Biochemist: How does a small helical protein grip a site where greasy strand and helix surfaces lie among charged side chains? It must cover the former without stranding the latter away from water. Our target is an XdhC family protein from Eubacteriales.

Target: MNIYEEGLSILRDKKSFVLASIVRSNGSTPRSKGTQMIIREDGSIFSTVGGGKMEASCIEKGVRSIKNKKTFIYEFNLDNKDANKSEMVCGGSGEILINYMDCNDDNNLLIMEK

Starting minibinder: GLEEVKFFLSLVEELMEENPGDEEAQEDLDLIYRIFSFVREALEEGEETEAVELIGQIGIRQLAEFLRRRQ

Co-folded model of the target and the binder:
């Protein structure tokens, strides 16, 4: 099962979701540009954008996006817990498109159809 | 394709110039610009994945919604 099949299943169940996509990646990140994850209204997910605190923050913002019905870009920076002496961020940085997929918008069905 | 994405980027730039001082418009257009920038960069690198295509469709929808709200 892929991201399109999962998204279609959610929309056909009359539920909204967030499609999170990495759209910019700098330095060392656990996943690269184009990586996608679904965030459901209840905070459960399909796939991953790399795990850890960044993914936890992404999920929180996704659930909030569904409540507020807003699409935006989440900018993240991967910190080493004790690497604050270095300007170089251990693990890199990037941007995740938090795209709200409204179940009442027929265009979202068209977008998710393979 | 790449030609269409470049057209959309040019259109977004024009819209930003036509709405100086409109902070809401600038925020909406910046989002759309960054979406299409990702698509253009991916296509220039030869990456025509399903993810790139889907994100391109999202960009088109966001742009269409922007234009609809402002008429």
């Amino acid at each position: 099962m892929n991201i399109y099949e999962e998204g279609l299943s959610i929309l056909r169940d009359k539920k909204s979701f967030v499609l999170a996509s990495i759209v910019r990646s700098n330095g060392s990140t656990p996943r690269s540009k184009g990586t996608q994850m679904i965030i459901r209204e209840d905070g459960s997910i399909f796939s991953t954008v790399g795990g850890g605190k960044m993914e936890a923050s992404c999920i929180e913002k996704g659930v909030r996006s569904i409540k507020n019905k807003k699409t935006f870009i989440y900018e993240f920076n991967l910190d080493n817990k004790d690497a604050n002496k270095s300007e170089m961020v251990c693990g890199g940085s990037g941007e995740i498109l938090i795209n709200y997929m409204d179940c009442n918008d027929d265009n979202n069905l068209l977008i998710m159809e393979k | 394709g790449l030609e269409e994405v470049k057209f959309f980027l040019s259109l977004v730039e024009e819209l930003m110039e036509e709405n100086p001082g409109d902070e809401e418009a600038q925020e909406d257009l910046d989002l759309i610009y960054r979406i299409f920038s990702f698509v253009r960069e991916a296509l220039e690198e030869g990456e025509e994945t399903e993810a790139v295509e889907l994100i391109g469709q999202i960009g088109i929808r966001q742009l269409a919604e922007f234009l609809r709200r402002r008429q």

Structural biologist: The structures here are models, and every binding outcome is predicted from them, not measured. The binder's second helix lies across the target's strands, while its third also reaches the target's helices.

Biochemist: Does the binder swap R34H raise, lower or preserve binding?

Structural biologist: It lowers predicted binding sharply. R34, on the second helix, forms salt bridges with the target's E75 and E95. Histidine still touches the target's I73 but loses both bridges, probably because it is shorter and mostly neutral. The starting design remains the current lead.

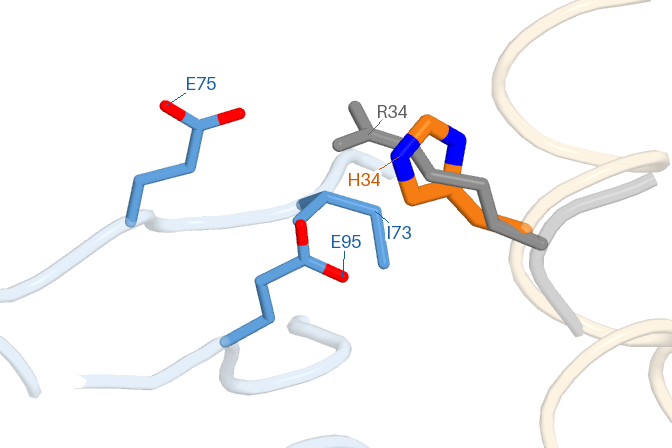
R34H beside the target's I73, E75 and E95, with the old side chain gray, the new one orange and target residues blue. Throughout, dashed lines are the polar contacts of just the one model drawn; some don't hold up in repeat predictions, and the text doesn't count them.

Biochemist: Good or bad for binding: F38Y with I55A?

Structural biologist: Bad, in the prediction. The binder's F38 lies against the target's V23, K33 and G34, and tyrosine loses G34. On the third helix, alanine gives up I55's contact with the target's S21. Either loss could be responsible, and neither swap is kept.

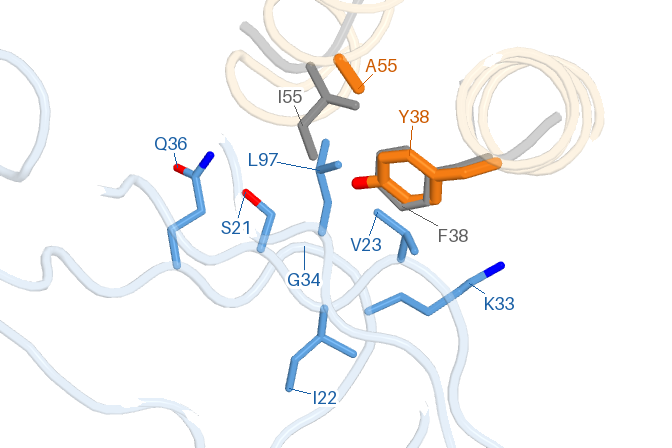
F38Y and I55A with the target's S21, V23, K33 and G34.

Biochemist: Are L31F and I58S together likely to make the binder stickier?

Structural biologist: No, likely far less sticky. The binder's L31 rests on the target's T71, F72 and I73, and I58 on its L97 and N99. The mutant has no reliable docked arrangement, so I cannot describe new contacts or divide the blame between added bulk and lost hydrocarbon.

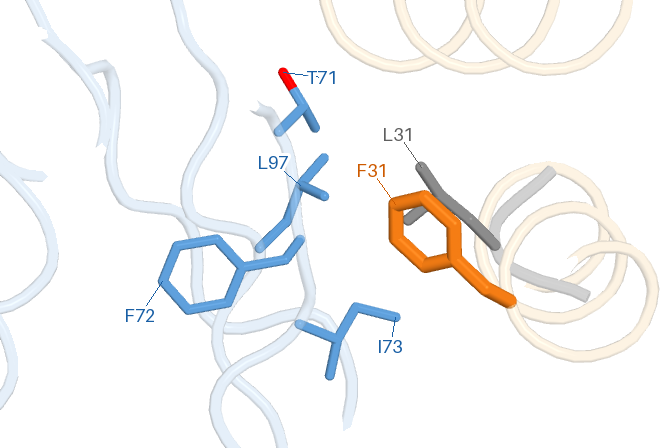
L31F near the target's T71, F72, I73 and L97.

Biochemist: With Q57K, is binding tightened or loosened?

Structural biologist: Tightened, by the look of the model. Both side chains lean from the third helix onto the target's I111, and the binder's I58 actually loses its contact with L97, so the contacts don't explain the gain. Lysine's charge may suit the nearby end of the target helix. This becomes the current lead.

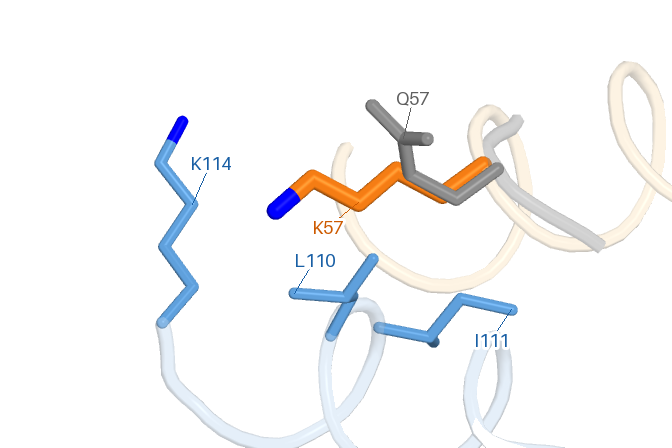
Q57K beside the target's L110, I111 and K114.

Biochemist: If we add E53R and R61H, does the binder hold on any differently?

Structural biologist: Yes, it is predicted to hold on better. At binder position 61, a salt bridge to the target's D105 becomes a hydrogen bond, while packing against N107 and I111 persists. Position 53 makes no lasting contact before or after, though its charge reverses. Neither swap can take the credit alone, and both join the current lead.

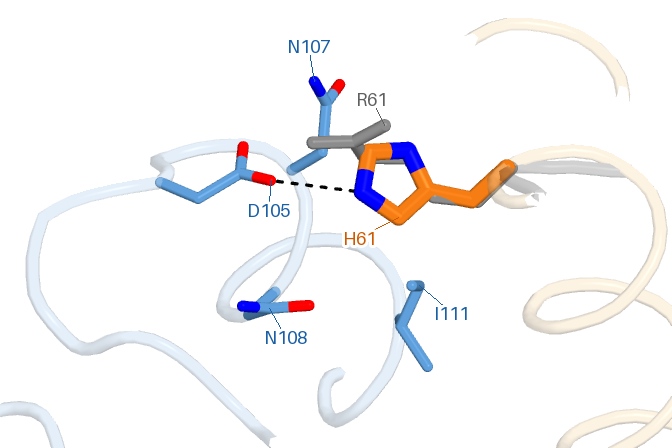
R61H with the target's D105, N107 and I111.

Biochemist: Weaker or stronger: the binder with I58E and H61F?

Structural biologist: Much weaker, as computed. Phenylalanine keeps histidine's packing but cannot hydrogen-bond to the target's D105. Glutamate still touches the target's N99, but brings a charge where isoleucine offered hydrocarbon. Both are plausible costs, and the binder's K57 also loses a hydrogen bond that it makes to the target's E113 backbone in the current lead. We keep neither swap.

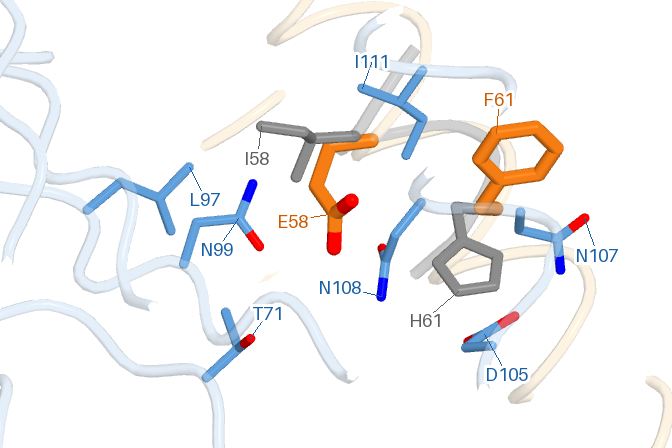
I58E and H61F near the target's N99, D105, N107 and I111.

Biochemist: Does I55L raise, lower or preserve binding?

Structural biologist: It roughly preserves predicted binding. Leucine keeps isoleucine's contact with the target's S21 and also reaches V23. A similarly sized greasy side chain seems to serve equally well, so I55 stays.

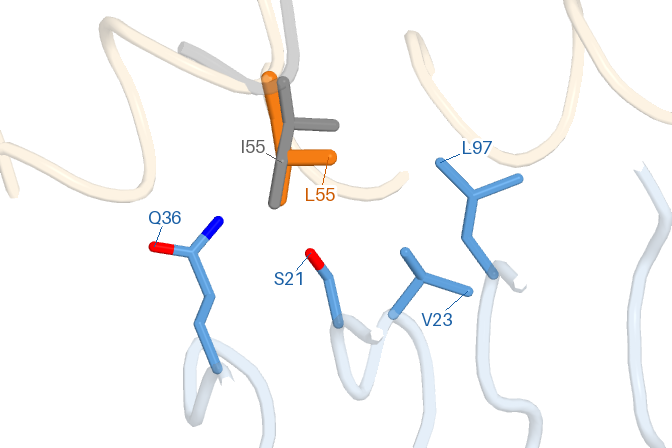
I55L beside the target's S21 and V23.

Biochemist: Is A51G with K57R good or bad for binding?

Structural biologist: Bad, according to the model. Glycine loses alanine's contact with the target's G34, although its backbone hydrogen-bonds to the target's Y4. Arginine still lies on I111, but bonds to that residue's backbone instead of E113's. The current lead stands.

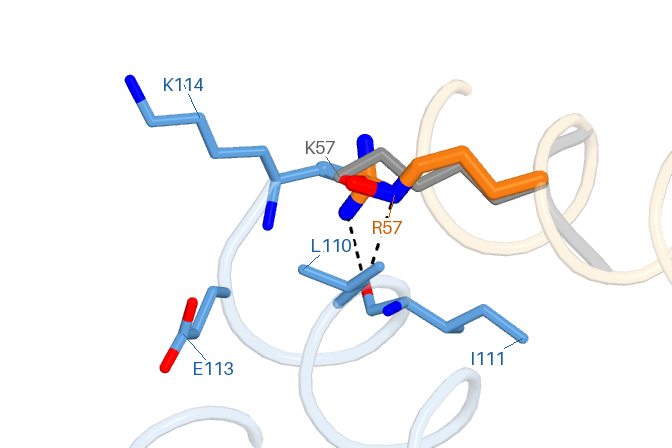
K57R with the target's L110, I111 and E113.

Biochemist: Is K57R alone likely to make the binder stickier?

Structural biologist: No, likely unchanged, so K57 stays. Arginine packs against the target's I111 and bonds to the backbone of both I111 and E113. This points to A51G as the previous mutant's problem. The binder's A51 loses its G34 contact here too, so glycine's tendency to loosen helices may be the better explanation.

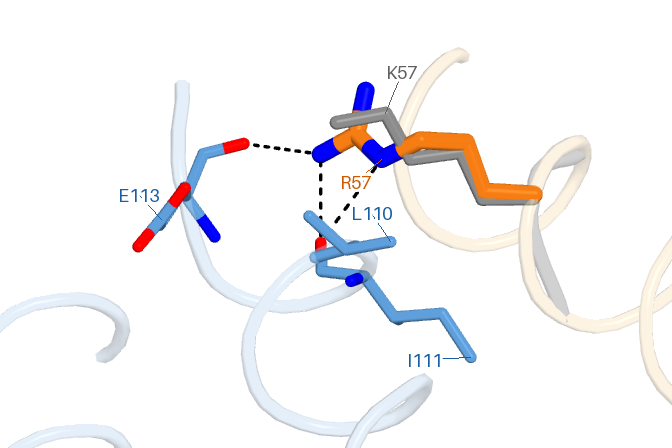
K57R beside the target's L110, I111 and E113.

Biochemist: Does E50S tighten or loosen binding?

Structural biologist: Seemingly neither, in the prediction. The binder's E50 touches the target's Y4 and K114, and its backbone hydrogen-bonds to Y4. Serine loses K114 but adds another hydrogen bond to Y4, perhaps an even trade. It is not carried forward.

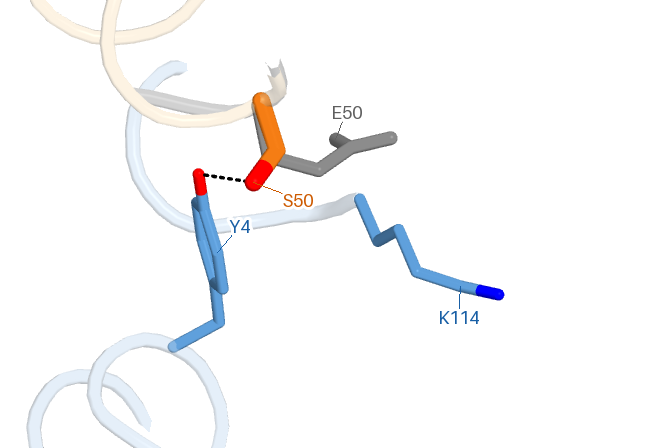
E50S with the target's Y4 and K114.

Biochemist: With I55V and K57P, does the binder hold on any differently?

Structural biologist: Yes, it is expected to lose some hold. Valine only grazes the target's S21, Q36 and L97. Proline still touches I111 but cannot make lysine's hydrogen bond to E113, and it may distort the third helix. Their effects cannot be separated, and both are dropped.

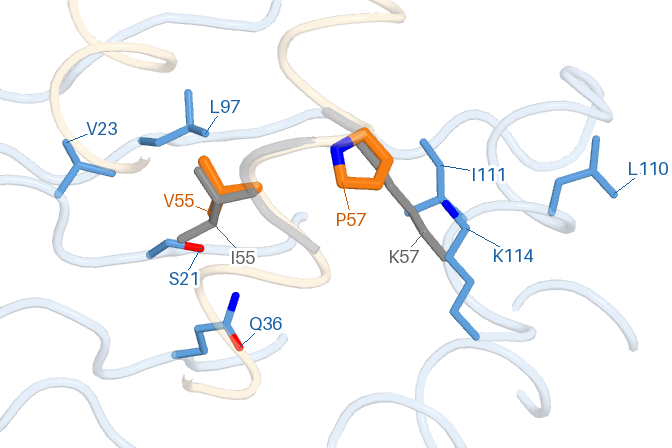
I55V and K57P near the target's S21, Q36, L97 and I111.

Biochemist: Weaker or stronger with E45Y?

Structural biologist: Neither, as modelled. E45, on the second helix, only brushes the target's K33, and tyrosine finds no consistent partner. This position appears peripheral, and the current lead is unchanged.

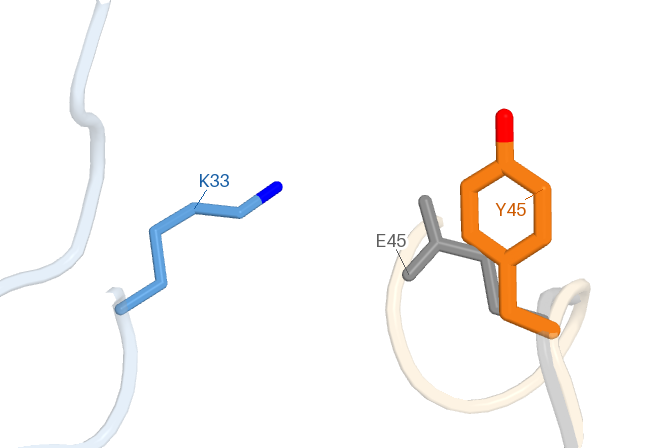
E45Y near the target's K33.

Biochemist: Do E41S and A51K together raise, lower or preserve binding?

Structural biologist: They lower predicted binding. The binder's E41 forms a salt bridge with the target's K33, which serine reduces to a hydrogen bond. Lysine at 51 trades the target's G34 for Q36 and a backbone bond to Y4. The lost charge pair or the extra bulk could matter, and neither swap stays.

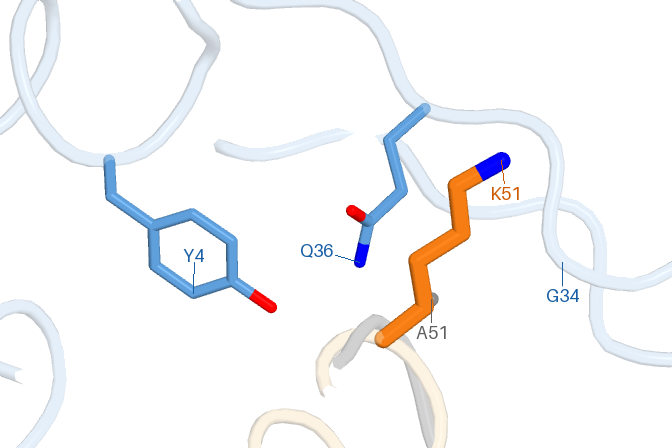
A51K with the target's Y4, G34 and Q36.

Biochemist: Good or bad for binding: I58Y?

Structural biologist: Very bad, the model suggests. Where isoleucine touches the target's N99, tyrosine hydrogen-bonds to T71 and N99 and packs against both and I111. Yet the binder's I55 loses S21, and the backbone bond to Y4 shifts from E50 to A51. I infer that the large ring displaces the third helix. I58 stays.

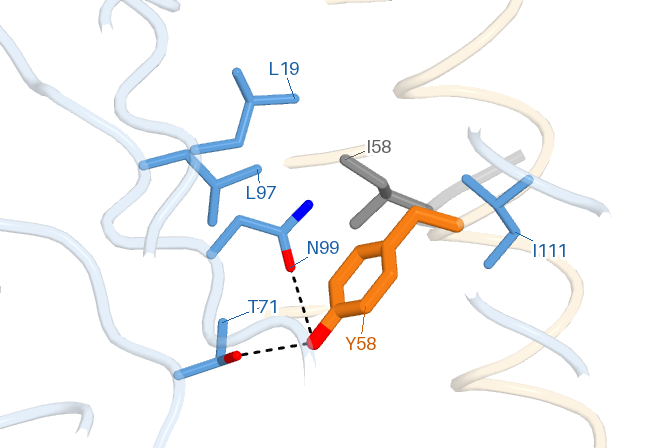
I58Y among the target's T71, N99 and I111.

Biochemist: Are E50D and L54V likely to make the binder stickier?

Structural biologist: Yes, likely stickier. Both shorter side chains still touch the target's Y4, but aspartate loses K114 and the backbone bond, while valine loses L19, I111 and M112. Meanwhile the binder's A51 takes over the bond to Y4, and R53 gains a hydrogen bond to E113's backbone and contact with K114. The helix may settle more comfortably, though I cannot credit either swap alone. Both enter the current lead.

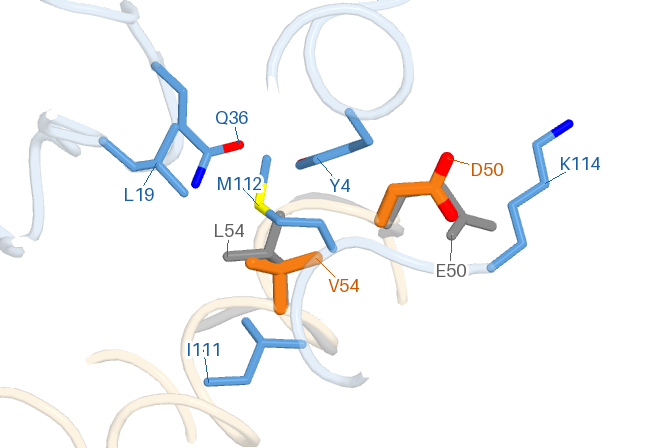
E50D and L54V near the target's Y4, L19, I111, M112 and K114.

Biochemist: With H61Y, is binding tightened or loosened?

Structural biologist: Apparently neither, in the model. Like histidine, tyrosine hydrogen-bonds to the target's D105 and lies against N107 and I111, and it adds packing on D105. Either polar ring seems adequate, so H61 stays.

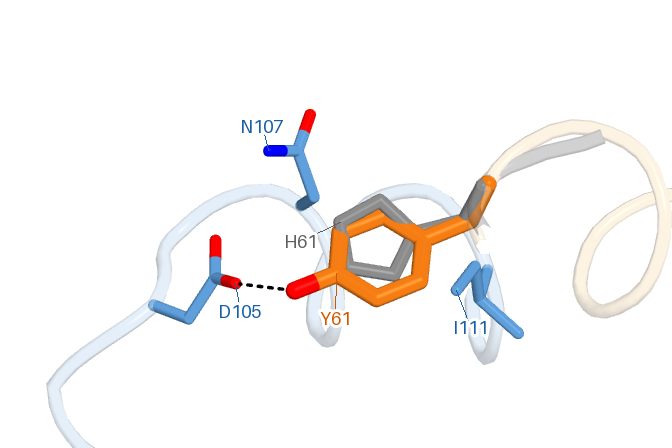
H61Y beside the target's D105, N107 and I111.

Biochemist: Which design comes out best overall?

Structural biologist: The one carrying E50D, E53R, L54V, Q57K and R61H. It is predicted to bind far better than the start, with a confidently modelled interface.

Final binder: GLEEVKFFLSLVEELMEENPGDEEAQEDLDLIYRIFSFVREALEEGEETDAVRVIGKIGIHQLAEFLRRRQ

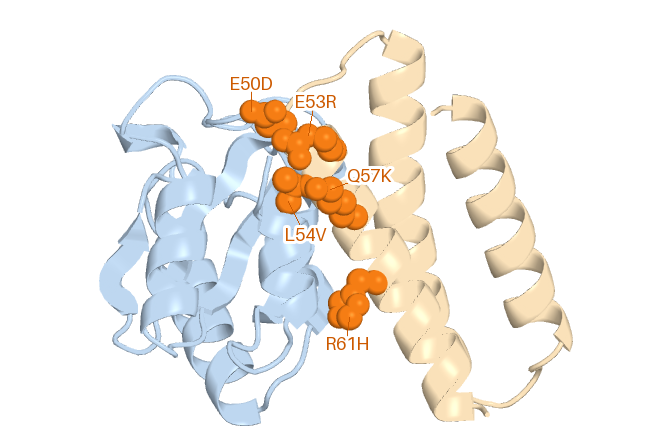
The whole final complex, with the target pale blue, the binder pale orange and side chains that differ from the start as orange spheres.

Biochemist: So what does this target want from a binder?

Structural biologist: On the binder's second helix, the predictions favor a long positive side chain at 34 for the target's E75 and E95. The best model also keeps greasy L31, I35 and F38 over the target's strands and E41 paired with K33, though none is tested alone.

On the third helix, they favor alanine at 51, isoleucine or leucine at 55, and isoleucine at 58. Position 57 suits lysine or arginine, reaching the backbone near the target's I111, and 61 suits a ring that can hydrogen-bond to D105. The shorter D50 and V54 are favored as a pair against the target's Y4, with R53 alongside.

They argue against histidine at 34 and tyrosine at 58 and, less directly, against serine or glutamate at 58, shrinking 55, and glycine or proline in this helix. Extra contacts alone do not promise better predicted binding.